User: A loop proline on the target, toxin CcdB from an unclassified Bosea, sits among four aromatic side chains of this nanobody. How is the interface arranged?

Target: MAQYDVYEHPGERLRAEYPFVIDLQADLLSSFDTRVIVPLRRAELLPAIKRLNPSFTVDGIKVVLVPTEIVAIRRNLLGPPVTSLAKEHFAITAALDLMLTGI

Starting nanobody: DVQLVESGGGLVQAGGSLRLSCAASGFNFNTLYMYWGRQAPGKGREWVSFIELSDGRIAYASSVKGRFTISRDNAKNTLYLQMNNLKPEDTALYYCAKTEETDVGLERSWGQGTQVTVSS

The two are predicted to dock like this:
Amino acid sequence: MAQYDVYEHPGERLRAEYPFVIDLQADLLSSFDTRVIVPLRRAELLPAIKRLNPSFTVDGIKVVLVPTEIVAIRRNLLGPPVTSLAKEHFAITAALDLMLTGI
Amino acid sequence: DVQLVESGGGLVQAGGSLRLSCAASGFNFNTLYMYWGRQAPGKGREWVSFIELSDGRIAYASSVKGRFTISRDNAKNTLYLQMNNLKPEDTALYYCAKTEETDVGLERSWGQGTQVTVSS
Repeated sequence: MAQYDVYEHPGERLRAEYPFVIDLQADLLSSFDTRVIVPLRRAELLPAIKRLNPSFTVDGIKVVLVPTEIVAIRRNLLGPPVTSLAKEHFAITAALDLMLTGI
Repeated sequence: DVQLVESGGGLVQAGGSLRLSCAASGFNFNTLYMYWGRQAPGKGREWVSFIELSDGRIAYASSVKGRFTISRDNAKNTLYLQMNNLKPEDTALYYCAKTEETDVGLERSWGQGTQVTVSS
């Protein structure tokens, strides 16, 4: 498992609105029993703020990052990764910076 | 590429057991995960159990933990799923899958699947 890996959402009841989560924990911190994740919500369900909620396509589904719902979960709740969004790191980092610092 | 062929499905009564097999017909140095998934009628695919090949870590979905056991036989290049105490909600098409590292990122592939039907 690596930073920017994308997983099916571990909460079965939430998958209709939040099909995926993305792991944002730095690879240096990979020995922890928990992972820091941000949900990816179906794009049509969120009036997105451009910089805060960048959009991606995962497994044919249009989704947006929801940094304000960041959470830590046990790593054993995550399945095998669906894909990686490492190539989108500029947009993801910008959204996290906006959430944390306002700039 | 690794070709994945599942077998061992069938009809079984609730409380029963089945053992699924997945023959992988090749070796891929880029394979990172081997796993079982399932798809029930009218539902999306969900993962059931996996092995992370870098360190041998095994995990189970909460719905099957304690009832299902994943294992592999490296000499036969075969992945197994032992399913005990089967319930009607376990009825699904079960498929073997892998995740590989490629030039464009992580890629999933899966076999055709084997049907498991659990009668009440």

Expert: Structures and binding changes alike come from computer prediction, not laboratory measurement. Numbering runs sequentially along each chain, without an antibody scheme.

That proline is P80, and the binder's Y33, Y35, W47 and F50 cover it and its neighbours. Binder E52 hydrogen-bonds to the backbone of target M1, while binder R57 lies near the like-charged target R75. Binder L106 rests against target P81, T83 and S84, and binder R45 and R108 form salt bridges with target D59. Each step mutates the template, meaning the best design so far.

User: What does V104D do in CDR3?

Expert: It is predicted to be helpful and joins the template. The valine has no lasting contact, whereas the negatively charged aspartate forms a salt bridge with target K87, the likely source of the gain.

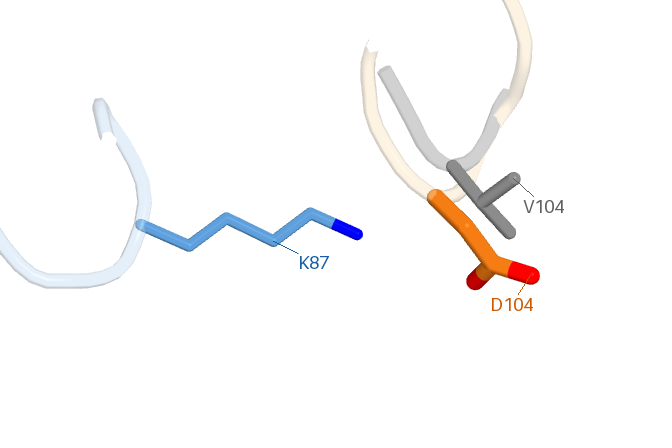
V104D beside target K87, with the old side chain gray, the new one orange and target residues blue. The close-ups each come from a single predicted structure, whose polar contacts are dashed; the text goes by what most predictions agree on, which may be fewer bonds.

User: What about L32Y/E52D/R57Y, across CDR1 and CDR2?

Expert: The modelled interface deteriorates sharply, so the template stays. Beforehand, L32 has no stable contact, E52 bonds to target M1 and R57 sits near target R75. The variant cannot be placed reliably, leaving no new contacts to show which mutation is responsible.

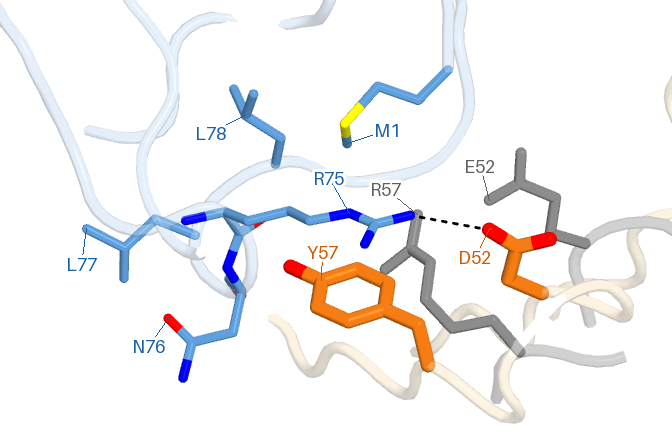
R57Y and E52D with target M1, R75, N76, L77 and L78.

User: And L32P/D103Y/D104V?

Expert: This comes out far behind in the prediction, with no dependable binding geometry. It removes D104's salt bridge and D103's faint contact with target K87, and proline might distort CDR1. Their separate effects are unknown.

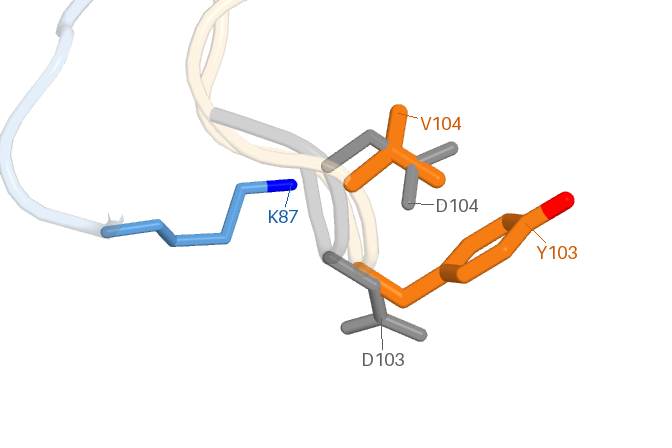
D104V and D103Y near target K87.

User: How does L32Y fare alone?

Expert: It is computed to be strongly unfavorable. Leucine has no steady contact to lose and the variant's placement is uncertain, so contacts offer no explanation. Perhaps this version of CDR1 cannot accommodate the ring.

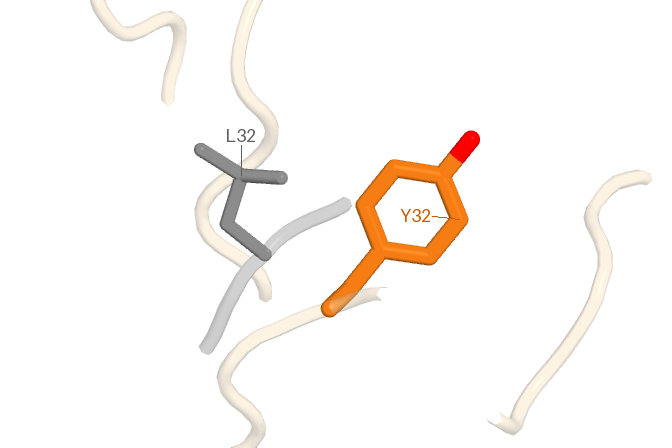
L32Y, with no target residue close enough to be drawn.

User: And E52D alone?

Expert: It is predicted to diminish binding and is dropped. Glutamate reaches the backbone of target M1, while the aspartate variant has no trustworthy placement. Being one carbon shorter may matter in these surroundings.

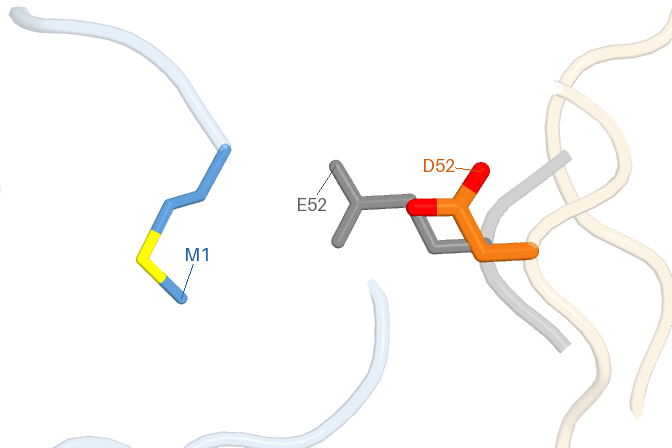
E52D beside target M1.

User: What happens with N28D/E101K/D103Y, in CDR1 and CDR3?

Expert: The set is predicted to be harmless but no better, so it is not kept. Positions 28 and 101 have no stable target contact before or after, which may explain their tolerance of charge changes. Position 103 loses its light touch on target K87, while binder R108 gains a hydrogen bond to the backbone of target V82.

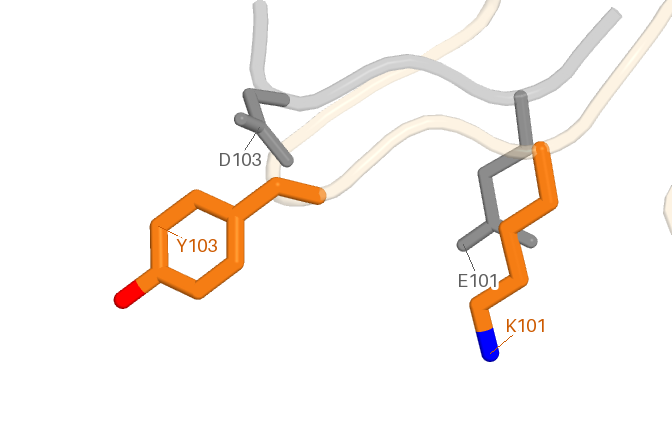
D103Y and E101K, with no target residue near enough to appear.

User: What about F50S/E52Y/T99F?

Expert: This step is predicted to be very harmful, and the binder's position becomes unclear. In the template, F50 lies against target G79 and P80, E52 bonds to target M1, and T99 in CDR3 grazes target P81. Losing the ring, losing the acid or adding bulk could each contribute.

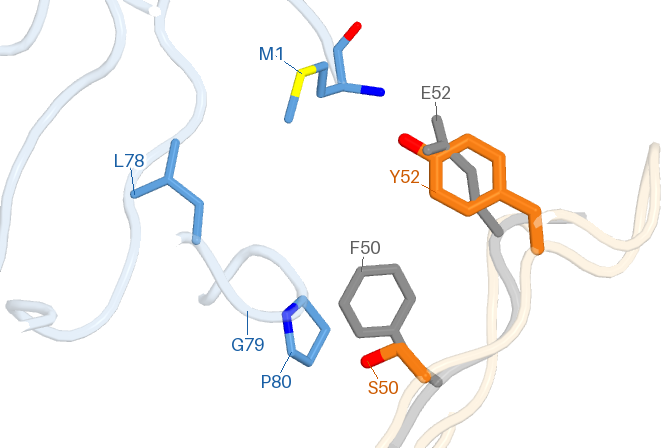
E52Y and F50S overlaid on the template's pose, with target M1, L78, G79 and P80.

User: And F29S/L32Y/R57Y?

Expert: The modelled interface improves, and all three enter the template. Unlike leucine, Y32 hydrogen-bonds to target D5 and the backbone of M1 and A2, and packs against M1 and P81. Y57 replaces a like charge with a ring resting on target R75. Binder D55 gains a salt bridge to that arginine, and E52 gains packing against target M1.

Position 29 has no steady contact either way. Since L32Y fares badly in both variants that keep F29, serine may let CDR1 seat the tyrosine, but no step isolates it.

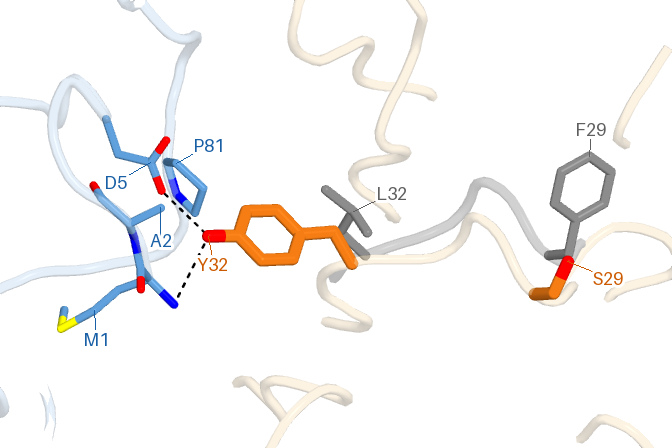
L32Y and F29S with target M1, A2, D5 and P81.

User: What does E52D do on this template?

Expert: Here it is predicted to boost binding, and it is kept. Both acids bond to the backbone of target M1 and pair with R75, and aspartate actually gives up packing on M1, so contacts alone do not explain the gain. The shorter chain may fit better among the altered neighbours. The same mutation can have opposite effects in different backgrounds.

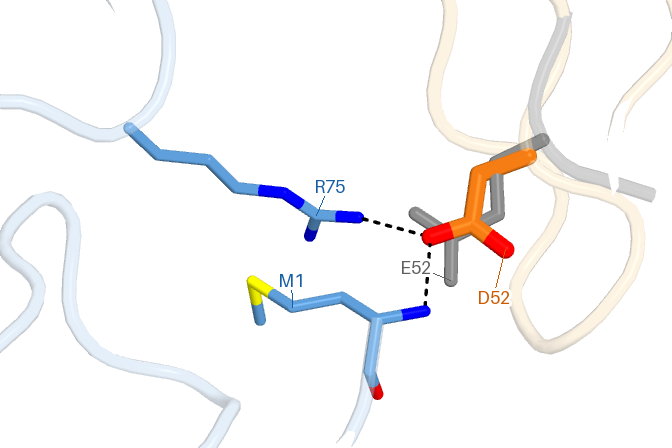
E52D with target M1 and R75.

User: How about S54I, also in CDR2?

Expert: It comes out behind in the prediction. Serine hydrogen-bonds to the backbone of target M1, whereas isoleucine has no hydroxyl and only brushes that residue. The lost bond probably accounts for the cost.

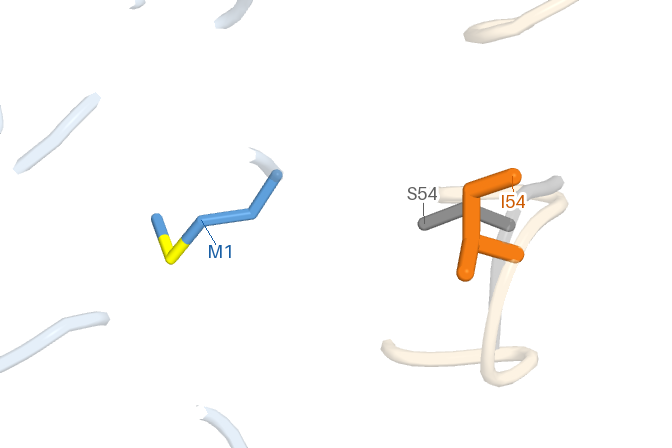
S54I next to target M1.

User: And Y57Q?

Expert: Glutamine is computed to be highly unfavorable, leaving no reliable arrangement of the complex. Tyrosine offers target R75 a broad aromatic face, a common partner for arginine, which a flexible amide presumably cannot replace.

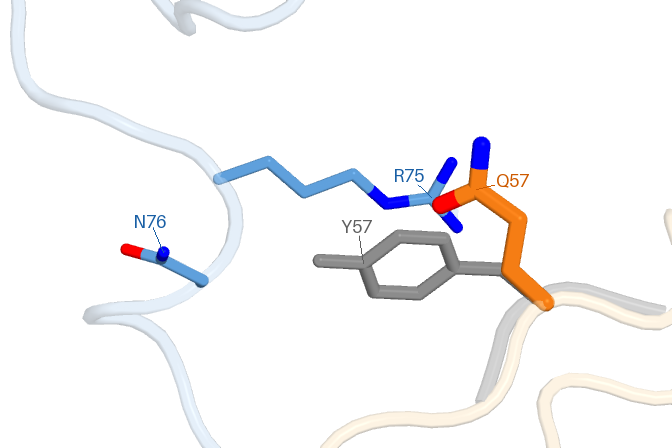
Y57Q overlaid on the template's pose, with target R75 and N76.

User: What if Y32L restores the original leucine?

Expert: The modelled interface deteriorates, so Y32 stays. Leucine keeps none of the contacts with target M1, A2, D5 and P81, and binder Y33 also loses its packing on target P80. This reversal shows that the tyrosine itself contributes in the present background, probably through both its ring and its hydrogen bonds.

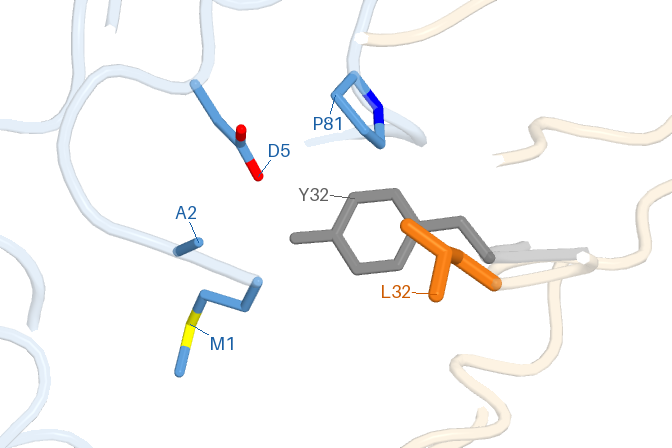
Y32L with target M1, A2, D5 and P81.

User: What does D52S do?

Expert: It is predicted to diminish binding greatly, and the variant has no clear placement. Aspartate links the backbone of target M1 with the positive charge of R75. Serine is shorter and neutral, so it probably cannot serve both partners.

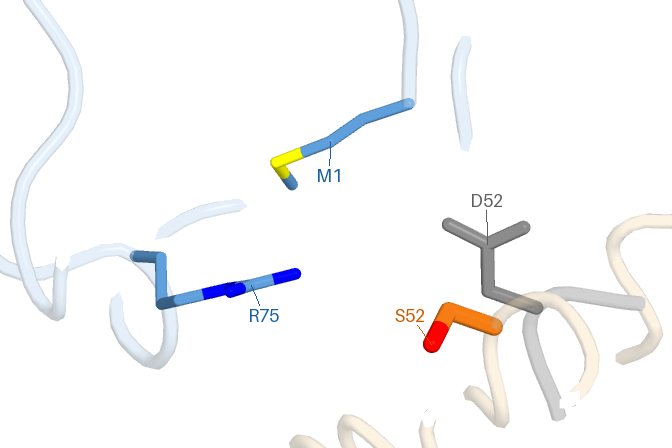
D52S with target M1 and R75.

User: And F50Y, in CDR2?

Expert: This comes out ahead in the prediction and becomes the template. The ring still covers target G79 and P80, and the added hydroxyl bonds to the backbone of target L78. Framework W47 also regains packing against L78. Tyrosine seems to suit this loop because it satisfies an exposed backbone group without sacrificing the aromatic contact.

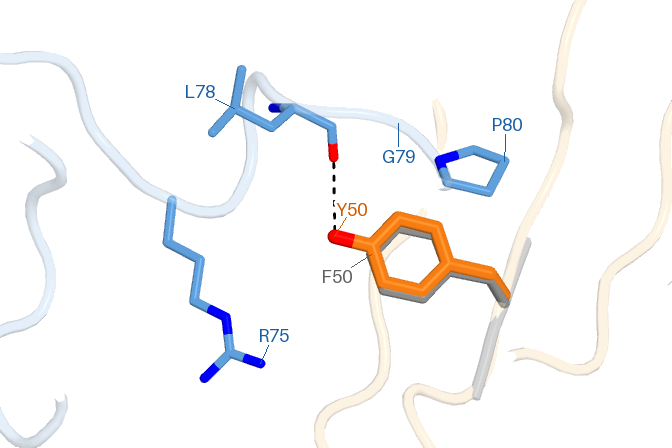
F50Y with target R75, L78, G79 and P80.

User: What about D52R/T102V/D103E?

Expert: The combination is predicted to be severely harmful, with no credible docking geometry. Arginine puts a positive charge where D52 pairs with target R75, making repulsion a plausible cause. In CDR3, T102 has no stable contact but D103 has a backbone hydrogen bond with target K87, and neither mutation there can be cleared of blame.

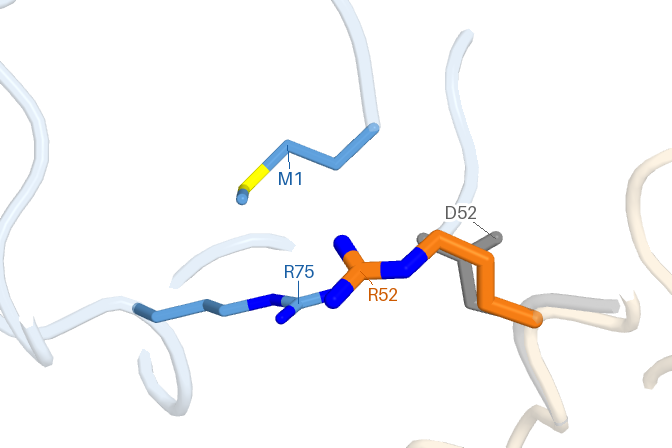
D52R overlaid on the template's pose, with target M1 and R75.

User: And D52E, which keeps the charge?

Expert: It is computed to be unfavorable, so aspartate remains. Glutamate retains the bonds to target M1 and R75 and adds packing on M1, but binder S54 loses its hydrogen bond to M1's backbone. In this template, the longer chain appears to disturb its neighbour.

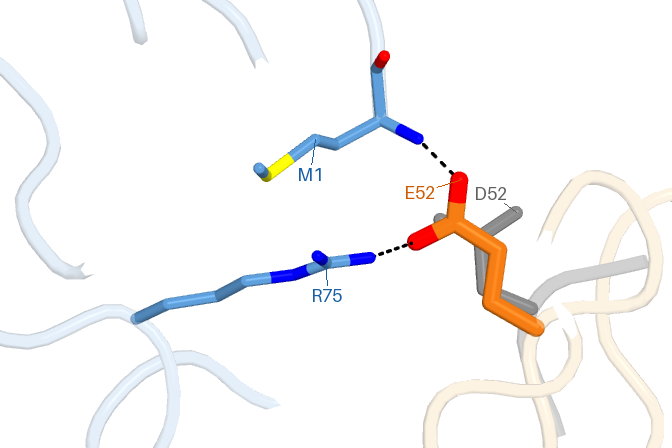
D52E with target M1 and R75.

User: How does Y32N/Y35R/D104G fare?

Expert: It falls far behind in the prediction. Asparagine loses all of Y32's contacts, and S54 loses its bond to the backbone of target M1, although binder Y33 gains one. R35 still lies against target P80, and position 104 only skims target K87 before and after. Losing Y32 is a likely contributor, given Y32L, but the other mutations may add to the damage.

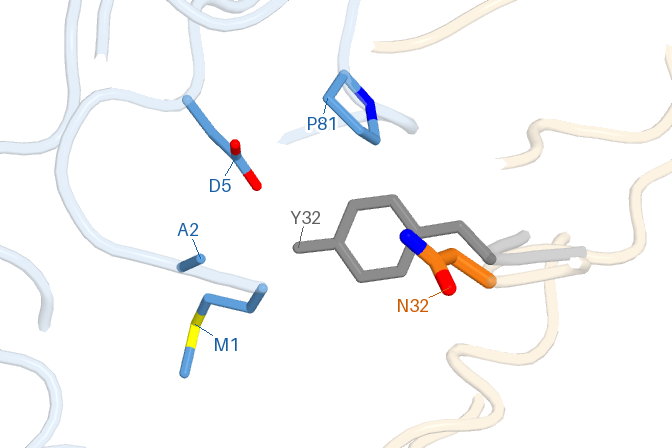
Y32N with target M1, A2, D5 and P81.

User: What about D104E?

Expert: The predicted effect is neutral, and D104 stays. In this template either acid makes only glancing contact with target K87, so the extra length seems to matter little.

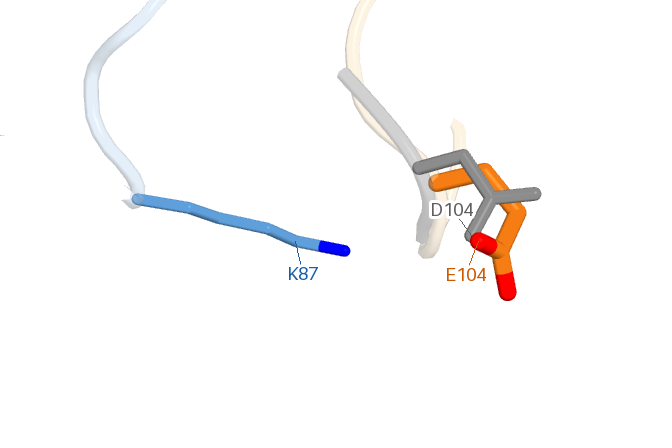
D104E near target K87.

User: And D55E/Y57E/L106Y?

Expert: The modelled interface deteriorates badly, and the variant cannot be positioned with confidence. These mutations alter D55's salt bridge and remove Y57's ring at target R75, while enlarging the CDR3 residue that fits against target P81, T83 and S84. Losing the ring echoes Y57Q, though clustered acids or crowding at 106 could also matter.

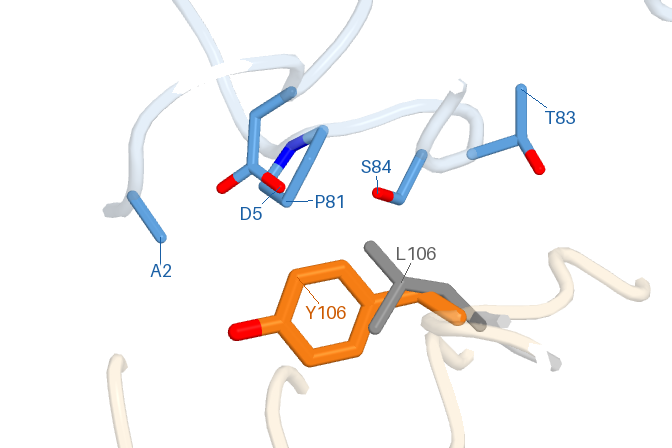
L106Y with target A2, D5, P81, T83 and S84.

User: Which design is best overall?

Expert: The template carrying F29S/L32Y/F50Y/E52D/R57Y/V104D comes out far ahead of the start in the prediction, with a confidently modelled interface.

Final nanobody: DVQLVESGGGLVQAGGSLRLSCAASGFNSNTYYMYWGRQAPGKGREWVSYIDLSDGYIAYASSVKGRFTISRDNAKNTLYLQMNNLKPEDTALYYCAKTEETDDGLERSWGQGTQVTVSS

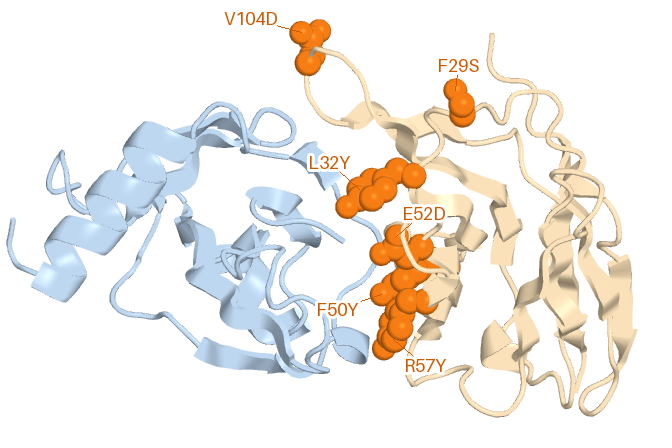
The final complex, with the target pale blue, the binder pale orange and side chains that differ from the start as orange spheres.

User: What does this target want from a binder?

Expert: The predictions favor aromatic cover over the target's L78 to P81 loop, supplied by binder Y33, Y35, W47 and a tyrosine at 50 that also bonds to the backbone. At the target's N-terminus they favor hydrogen bonding from a small polar residue at 54 and a tyrosine at 32, although that tyrosine helps only in designs that also carry S29 and Y57.

Around target R75, the preferred binder residues are an aromatic ring at 57 and acids at 52 and 55, with aspartate best at 52 once S29, Y32 and Y57 are present. In CDR3, either acid serves at 104 near target K87. Binder L106 supplies hydrophobic packing and R108 pairs with target D59, though neither is varied alone.

The predictions argue against removing or reversing the charge at 52, putting a bulky hydrophobic residue at 54, or giving up the tyrosines at 32 and 57 once they are engaged.